Side-chain replacements in a minibinder for a YCII-related protein

A tyrosine on a strand of the target offers an aromatic ring and a hydroxyl to an approaching binder. The target is a YCII-related domain-containing protein from the Terrabacteria group, and the binder is a helical miniprotein of 75 residues. All structures and binding effects here are computed, and only experiments could confirm them.

Target sequence: MKYVLMFVDSPQFAADLAAMDEPERNRAYARVQQWFADHHDKVTHHAYLMPPDTATTLRLDRGEPLVSDGPFVEGKEVVSGYAEIEVANLDEALRVASSWPACPVVEIRPIAG

Starting binder: STFSRVERFAREAMRRALEAQRRDGLSRKELMILAYELFAERVREEFGREPTDEEKFAFLVAARVMRRPEAEAAQ

Predicted structure:
Amino acid sequence: MKYVLMFVDSPQFAADLAAMDEPERNRAYARVQQWFADHHDKVTHHAYLMPPDTATTLRLDRGEPLVSDGPFVEGKEVVSGYAEIEVANLDEALRVASSWPACPVVEIRPIAG
Amino acid sequence: STFSRVERFAREAMRRALEAQRRDGLSRKELMILAYELFAERVREEFGREPTDEEKFAFLVAARVMRRPEAEAAQ
């Protein structure tokens, strides 16, 4: 089964990173790199997203198309990246996601198919 | 280390983009697009390649730290 892991950033996580010195940040980056290495056989695709203020939202349910700057929902928690994984079931998806070493929230959503 | 240099490139790119924002009145979107392009240009100059995923992550962390979100500034 395929799942999308959505990595969710927060103001507290950003503050924690800002408080790290350079060696601490380097170790944090290395943990993320190691996580992808440990799961390379399950991760089929991933990307880091630019901040939500670079987003453009197009609304098509208003008669004429409406374009606005920013994400479709504004909030303190924002999706900062994602990974597609191929695993047997949700229990395995939870085990893979549970070792994520960075932002504090991971949303796990099955891909239809 | 390579990663320390890349973190420095990301901070330099953000600094330059913030200076351009003050000078030219760039929107938040324009700021971030410019900052990434400056970062990617510096990586290409130094290493002859596009940024890796780890290097993009380092840029996004530096950008998060150095830029005040509009919501935080409104306090």
């Amino acid at each position: 089964m395929k799942y999308v892991l959505m990595f969710v950033d927060s103001p507290q996580f950003a503050a924690d990173l800002a408080a790290m010195d350079e060696p601490e940040r380097n170790r944090a980056y290395a943990r993320v790199q190691q996580w992808f290495a440990d799961h390379h056989d399950k991760v089929t695709h991933h990307a880091y997203l630019m901040p939500p203020d670079t987003a453009t939202t197009l609304r098509l349910d208003r008669g004429e198309p409406l374009v606005s700057d920013g994400p479709f929902v504004e909030g303190k928690e924002v999706v900062s990246g994602y990974a597609e994984i191929e695993v047997a079931n949700l229990d395995e998806a939870l085990r893979v996601a549970s070792s994520w070493p960075a932002c504090p929230v991971v949303e796990i959503r099955p891909i239809a198919g | 280390s390579t990663f320390s240099r890349v973190e420095r490139f990301a901070r330099e790119a953000m600094r330059r983009a913030l200076e351009a924002q003050r000078r030219d009145g760039l929107s938040r979107k324009e700021l971030m697009i410019l900052a990434y392009e400056l970062f990617a240009e510096r990586v290409r100059e130094e290493f002859g390649r596009e940024p890796t995923d780890e290097e993009k992550f380092a840029f996004l962390v530096a950008a998060r730290v150095m830029r005040r979100p509009e919501a935080e500034a409104a306090q």

Each mutant is made from the best binder so far, called the parent, and compared with it.

What does threonine in place of Ala58 do?

Prediction: The mutant comes out far ahead and becomes the parent. On helix 3, alanine only grazes target Tyr29, whereas threonine rests against it, probably filling a gap. Binder Phe3, Val65 and Arg68 also gain contacts.

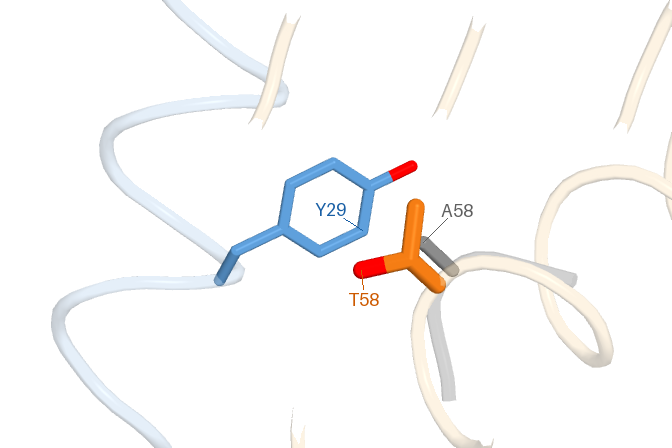
Threonine (orange) in place of Ala58 (gray), beside target Tyr29 (blue). These views use one predicted model apiece and draw its polar contacts as dashes; the text follows the consensus of the predictions, so the two can differ.

What about phenylalanine in place of Asp53 and threonine in place of Leu60?

Prediction: Predicted affinity is higher, and both helix 3 replacements are kept. The aspartate lies against target His46, while the ring also reaches Phe7, Val32, Phe36, Ala47, Tyr48 and Trp100. Thr60 keeps target Tyr48 but loses Met50. Filling a largely hydrophobic pocket plausibly helps, though neither replacement is tested alone.

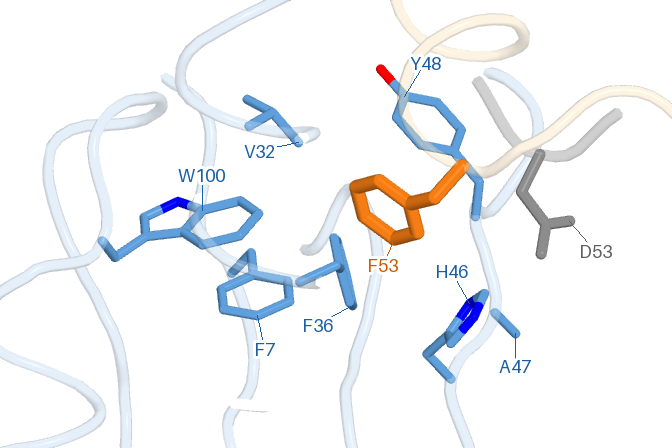
Phenylalanine in place of Asp53, among target Phe7, Phe36, His46 and Trp100.

What follows from arginine in place of Lys29, aspartate in place of Phe53, valine in place of Phe57 and phenylalanine in place of Arg67?

Prediction: This mutant falls far behind and cannot be placed reliably on the target. It removes two well-packed rings and alters both residues that form the parent's links from position 29 to target Asp69 and from position 67 to target Asp53, so the blame cannot be divided.

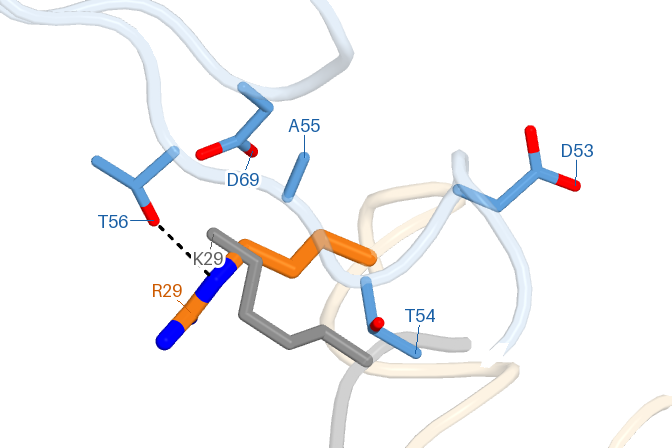
Arginine in place of Lys29, near target Thr54, Thr56 and Asp69.

How does the binder fare with threonine in place of Ser27, alanine in place of Met32, isoleucine in place of Thr58 and arginine in place of Val65?

Prediction: It comes out ahead, and all four carry forward. Arg65 hydrogen-bonds to the backbone of target Ala18 and lies along Arg25 despite their like charges. Ile58 keeps the contact with target Tyr29, Ala32 gives up methionine's packing against target Pro51 and Thr54, and loop position 27 still has no lasting contact. No single replacement can take the credit.

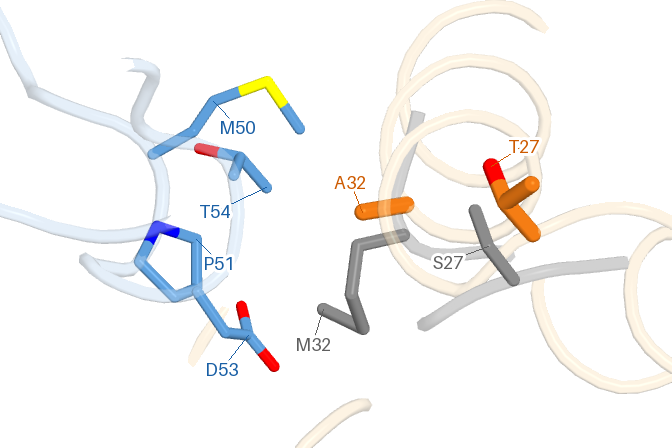
Alanine in place of Met32 and threonine in place of Ser27, with target Met50, Pro51 and Thr54.

Does glycine in place of Ala35 matter?

Prediction: The result is about level, and the parent stays. Neither residue makes steady contact with the target from this spot on helix 2.

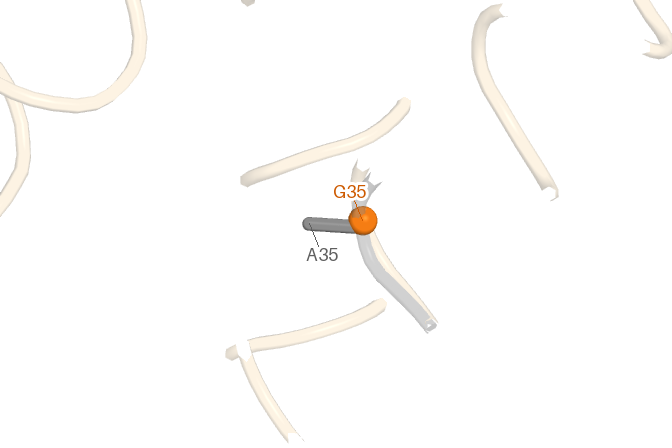
Glycine in place of Ala35, with no target residue nearby.

What comes of alanine in place of Phe3, glutamine in place of Lys29, asparagine in place of Lys56 and tyrosine in place of Phe57?

Prediction: Predicted affinity is much lower. Ala3 loses the ring's packing along the target helix from Asn26 to Gln33, and Gln29 loses the salt bridge to target Asp69. Tyr57 lets go of target Phe13 and Val32, while Asn56 still meets Tyr48. Several losses probably add up.

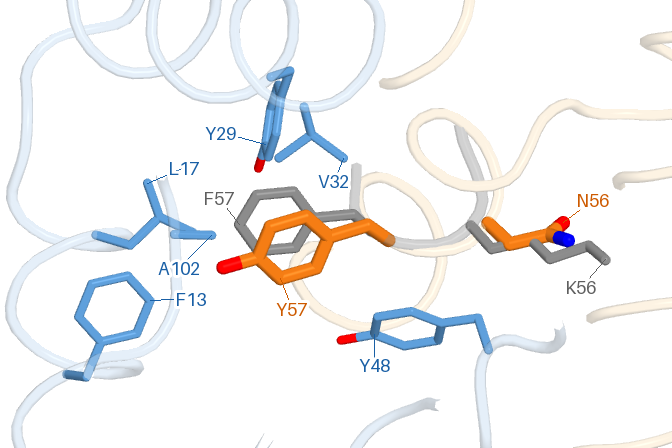
Tyrosine in place of Phe57 and asparagine in place of Lys56, near target Phe13, Tyr29 and Tyr48.

And lysine in place of Glu7, methionine in place of Phe53, tyrosine in place of Thr60 and asparagine in place of Arg64?

Prediction: The mutant lands far behind, with no dependable bound structure. Possible causes include removing the pocket's ring and the charges that pair with target Arg25 and Asp9.

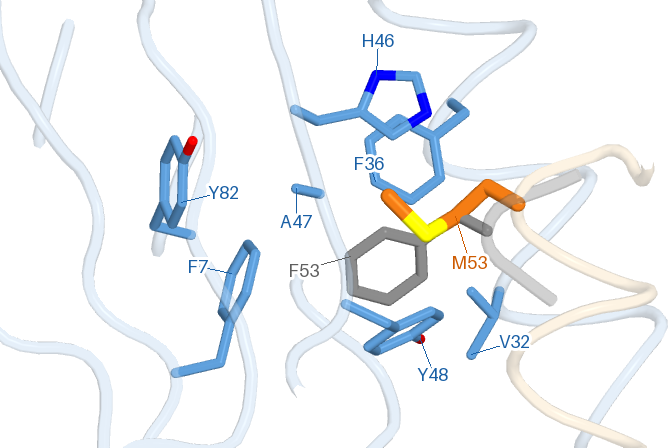
Methionine in place of Phe53, among target Phe7, Phe36 and Tyr48.

What does arginine in place of Phe57 do?

Prediction: Predicted affinity is far lower. From helix 3, phenylalanine touches target Phe13, Leu17, Tyr29, Val32 and Tyr48, but arginine keeps only Tyr48. A charged group seems poorly suited to this oily patch.

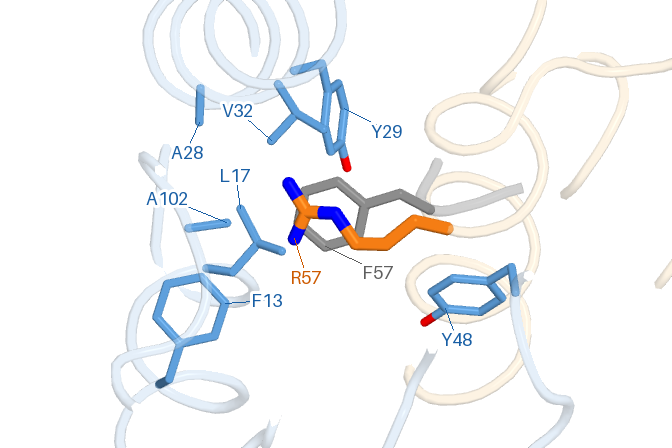
Arginine in place of Phe57, near target Phe13, Leu17, Tyr29 and Tyr48.

What about glutamine in place of Ser1, methionine in place of Glu7, tyrosine in place of Phe53 and tryptophan in place of Phe57?

Prediction: Predicted affinity is about the same, so the parent stays. Both larger rings keep the old contacts, with Tyr53 adding target Gly81 and Trp57 adding target Ala28 and Ala102. Gln1 has no steady partner, and the salt bridges to target Arg25 and Asp9 disappear. Gains and losses may cancel.

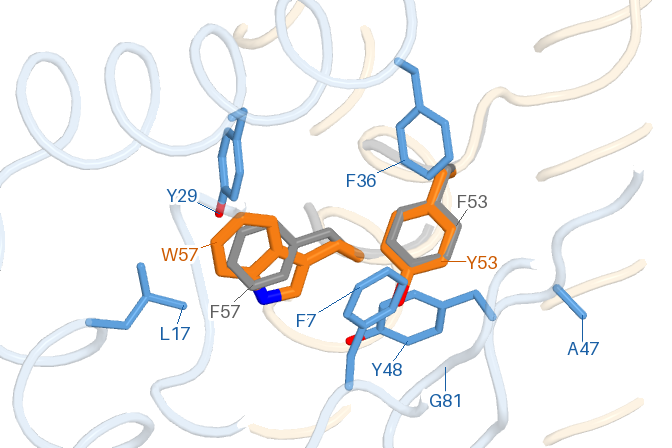
Tyrosine in place of Phe53 and tryptophan in place of Phe57, with target Tyr29, Phe36 and Tyr48.

How do histidine in place of Tyr36 and asparagine in place of Lys56 fare?

Prediction: They roughly tie with the parent and are not kept. Position 36 still only brushes target Met50, and asparagine leans on target Tyr48 as lysine does.

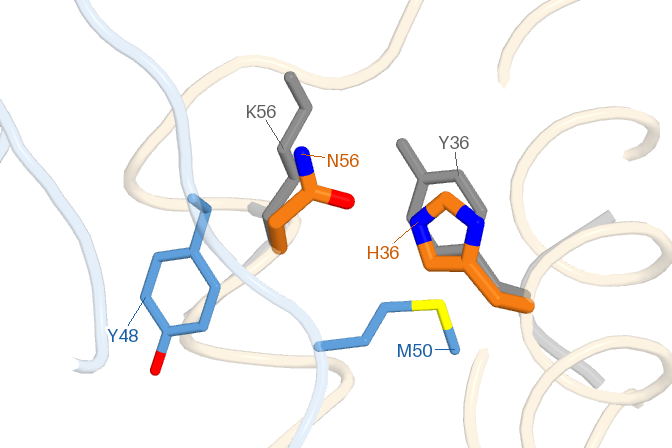
Asparagine in place of Lys56 and histidine in place of Tyr36, beside target Tyr48 and Met50.

What happens with proline in place of Phe53 and glutamate in place of Phe57?

Prediction: The mutant comes out far behind, and its placement is uncertain. Proline probably cannot fill the pocket, and glutamate would bring charge to a hydrophobic surface.

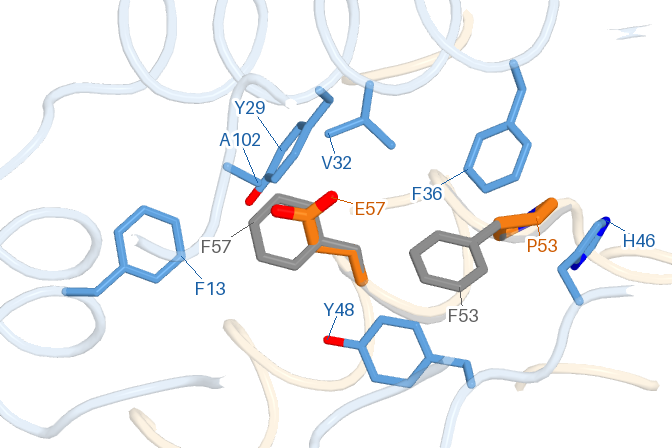
Proline in place of Phe53 and glutamate in place of Phe57, overlaid on the parent's pose near target Val32, Phe36 and Tyr48.

What about tyrosine in place of both Phe3 and Lys29, valine in place of Phe53 and leucine in place of Arg64?

Prediction: Much lower predicted affinity results, with no trustworthy complex to inspect. Valine is presumably too small for the pocket, and the charged partners of target Asp69 and Asp9 are gone too.

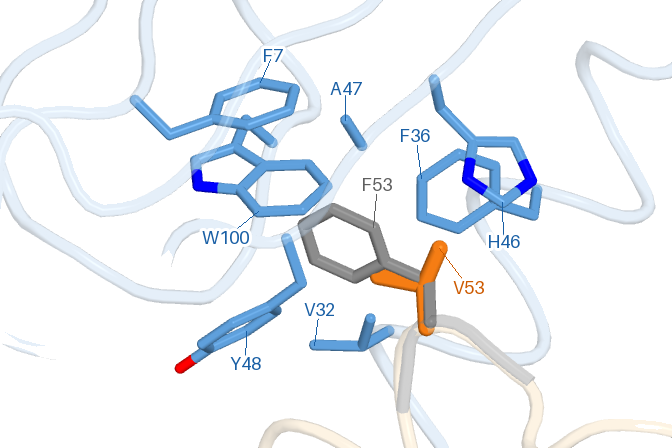
Valine in place of Phe53, overlaid on the parent's pose among target Phe7, Phe36 and Trp100.

How does histidine in place of Phe57 compare?

Prediction: It comes out behind. Of phenylalanine's partners, histidine retains only target Tyr48, suggesting that its ring is too small and polar for the patch.

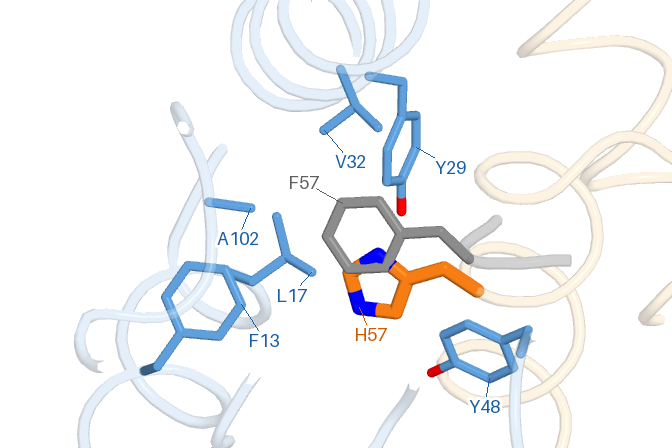
Histidine in place of Phe57, near target Phe13, Tyr29 and Tyr48.

What do proline in place of Glu54 and tyrosine in place of Phe57 do?

Prediction: Predicted affinity is much lower. Proline still touches target Val32 and Gln33 but lacks glutamate's hydrogen bond to the latter. Tyr57 again loses target Phe13 and Val32, perhaps because its hydroxyl fits poorly. Either replacement could be responsible.

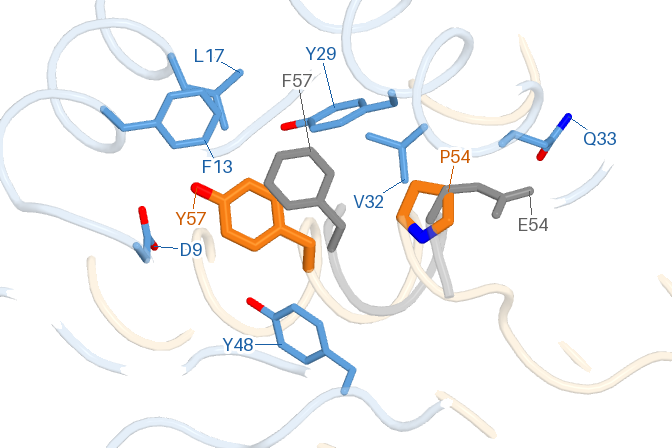
Tyrosine in place of Phe57 and proline in place of Glu54, with target Phe13, Val32 and Gln33.

What follows from aspartate in place of Phe53, serine in place of Phe57, leucine in place of Val61 and glutamate in place of Arg67?

Prediction: This mutant ends far behind, without a reliable binding arrangement. Small polar groups replace both rings, and an acid replaces a partner of target Asp53, any of which could hurt.

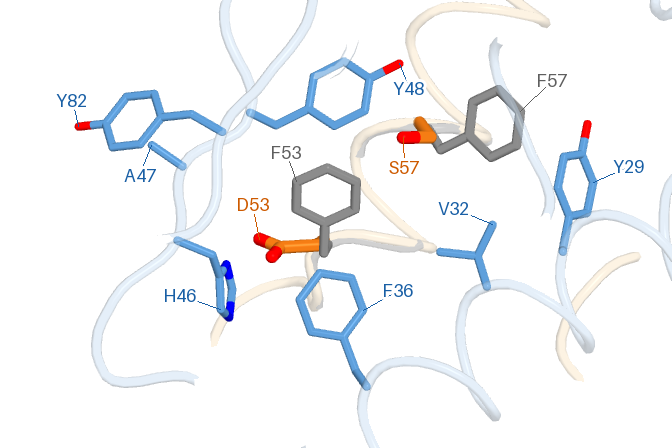
Aspartate in place of Phe53 and serine in place of Phe57, overlaid on the parent's pose near target Tyr29, Phe36 and Tyr48.

Does serine in place of Ala32 matter?

Prediction: Predicted affinity is essentially unchanged, and alanine stays. Alanine skims target Met50 and Thr54, whereas serine hydrogen-bonds to target Asp53. That bond may merely replace one to water.

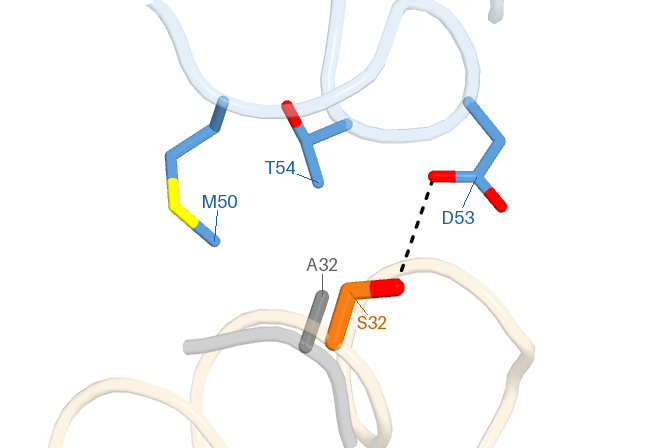
Serine in place of Ala32, beside target Met50, Asp53 and Thr54.

What about valine in place of Phe57 and tryptophan in place of Val61?

Prediction: The pair comes out behind. Val57 reaches only target Tyr48. Trp61 settles against target Phe13, Ala14 and Leu17, improving on Val61's glancing contacts but apparently not compensating. The salt bridge to target Asp9 and the hydrogen bond to Ala18 also go.

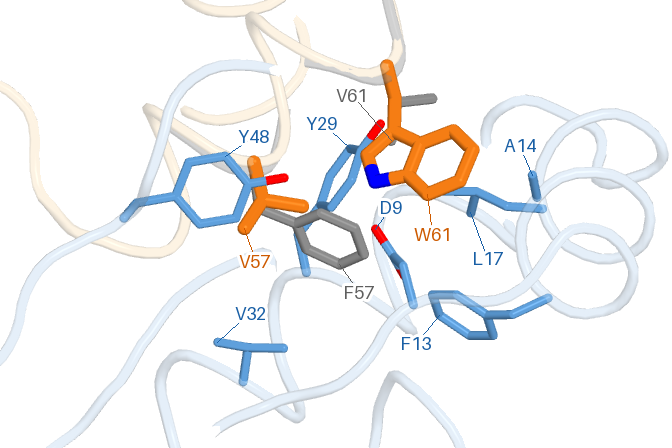
Valine in place of Phe57 and tryptophan in place of Val61, with target Phe13, Leu17 and Tyr48.

What does valine in place of Phe57 do alone?

Prediction: Predicted affinity is lower. Valine keeps target Tyr29 and Tyr48 but misses Phe13, Leu17 and Val32, and binder Arg64 loses its salt bridge. The position seems to need reach as well as hydrophobicity.

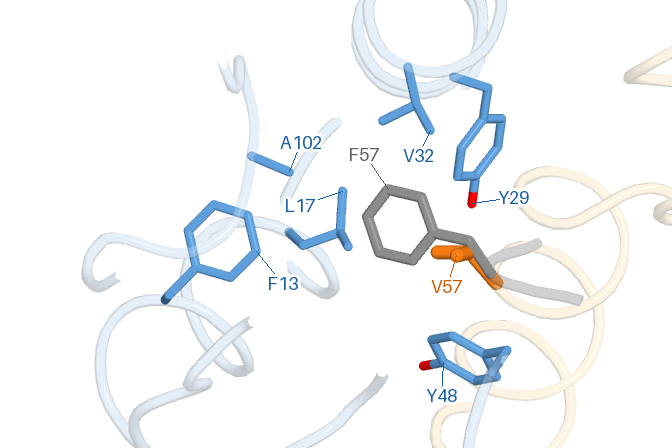
Valine in place of Phe57, near target Phe13, Tyr29 and Tyr48.

The best design is the fourth mutant, far ahead of the start in the prediction. It carries Thr27, Ala32, Phe53, Ile58, Thr60 and Arg65.

Final binder: STFSRVERFAREAMRRALEAQRRDGLTRKELAILAYELFAERVREEFGREPTFEEKFIFTVAARRMRRPEAEAAQ

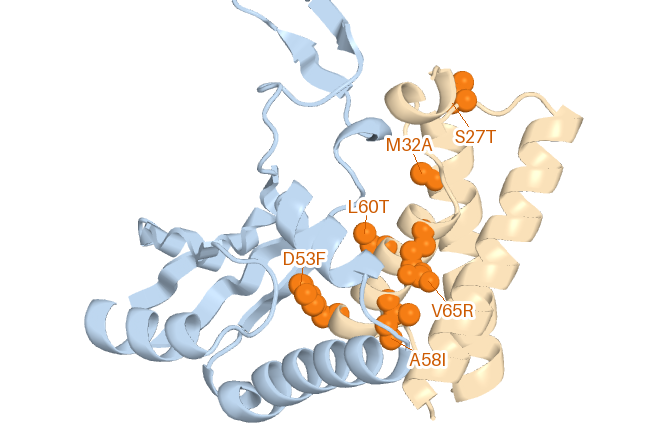
The final complex, with the target pale blue, the binder pale orange and side chains that differ from the start as orange spheres.

The predictions favor large aromatic side chains at binder positions 53 and 57, the first in the target pocket lined by Phe7, Phe36 and Trp100, the second spanning target Phe13, Leu17, Tyr29, Val32 and Tyr48. Phenylalanine suits both, and Tyr53 with Trp57 is tolerated in one combination. The evidence is firmest at 57, where single replacements isolate the effect. At 58, a branched side chain such as threonine or isoleucine is favored against target Tyr29.

Around this core, the favored design keeps binder Phe3 against the target helix, Glu54 bonded to target Gln33, and positive charges facing target Asp9, Asp53 and Asp69, although their separate contributions are untested. The predictions argue against small, charged or strongly polar residues at 57 and, from combined replacements only, against tyrosine there or losing the ring at 53.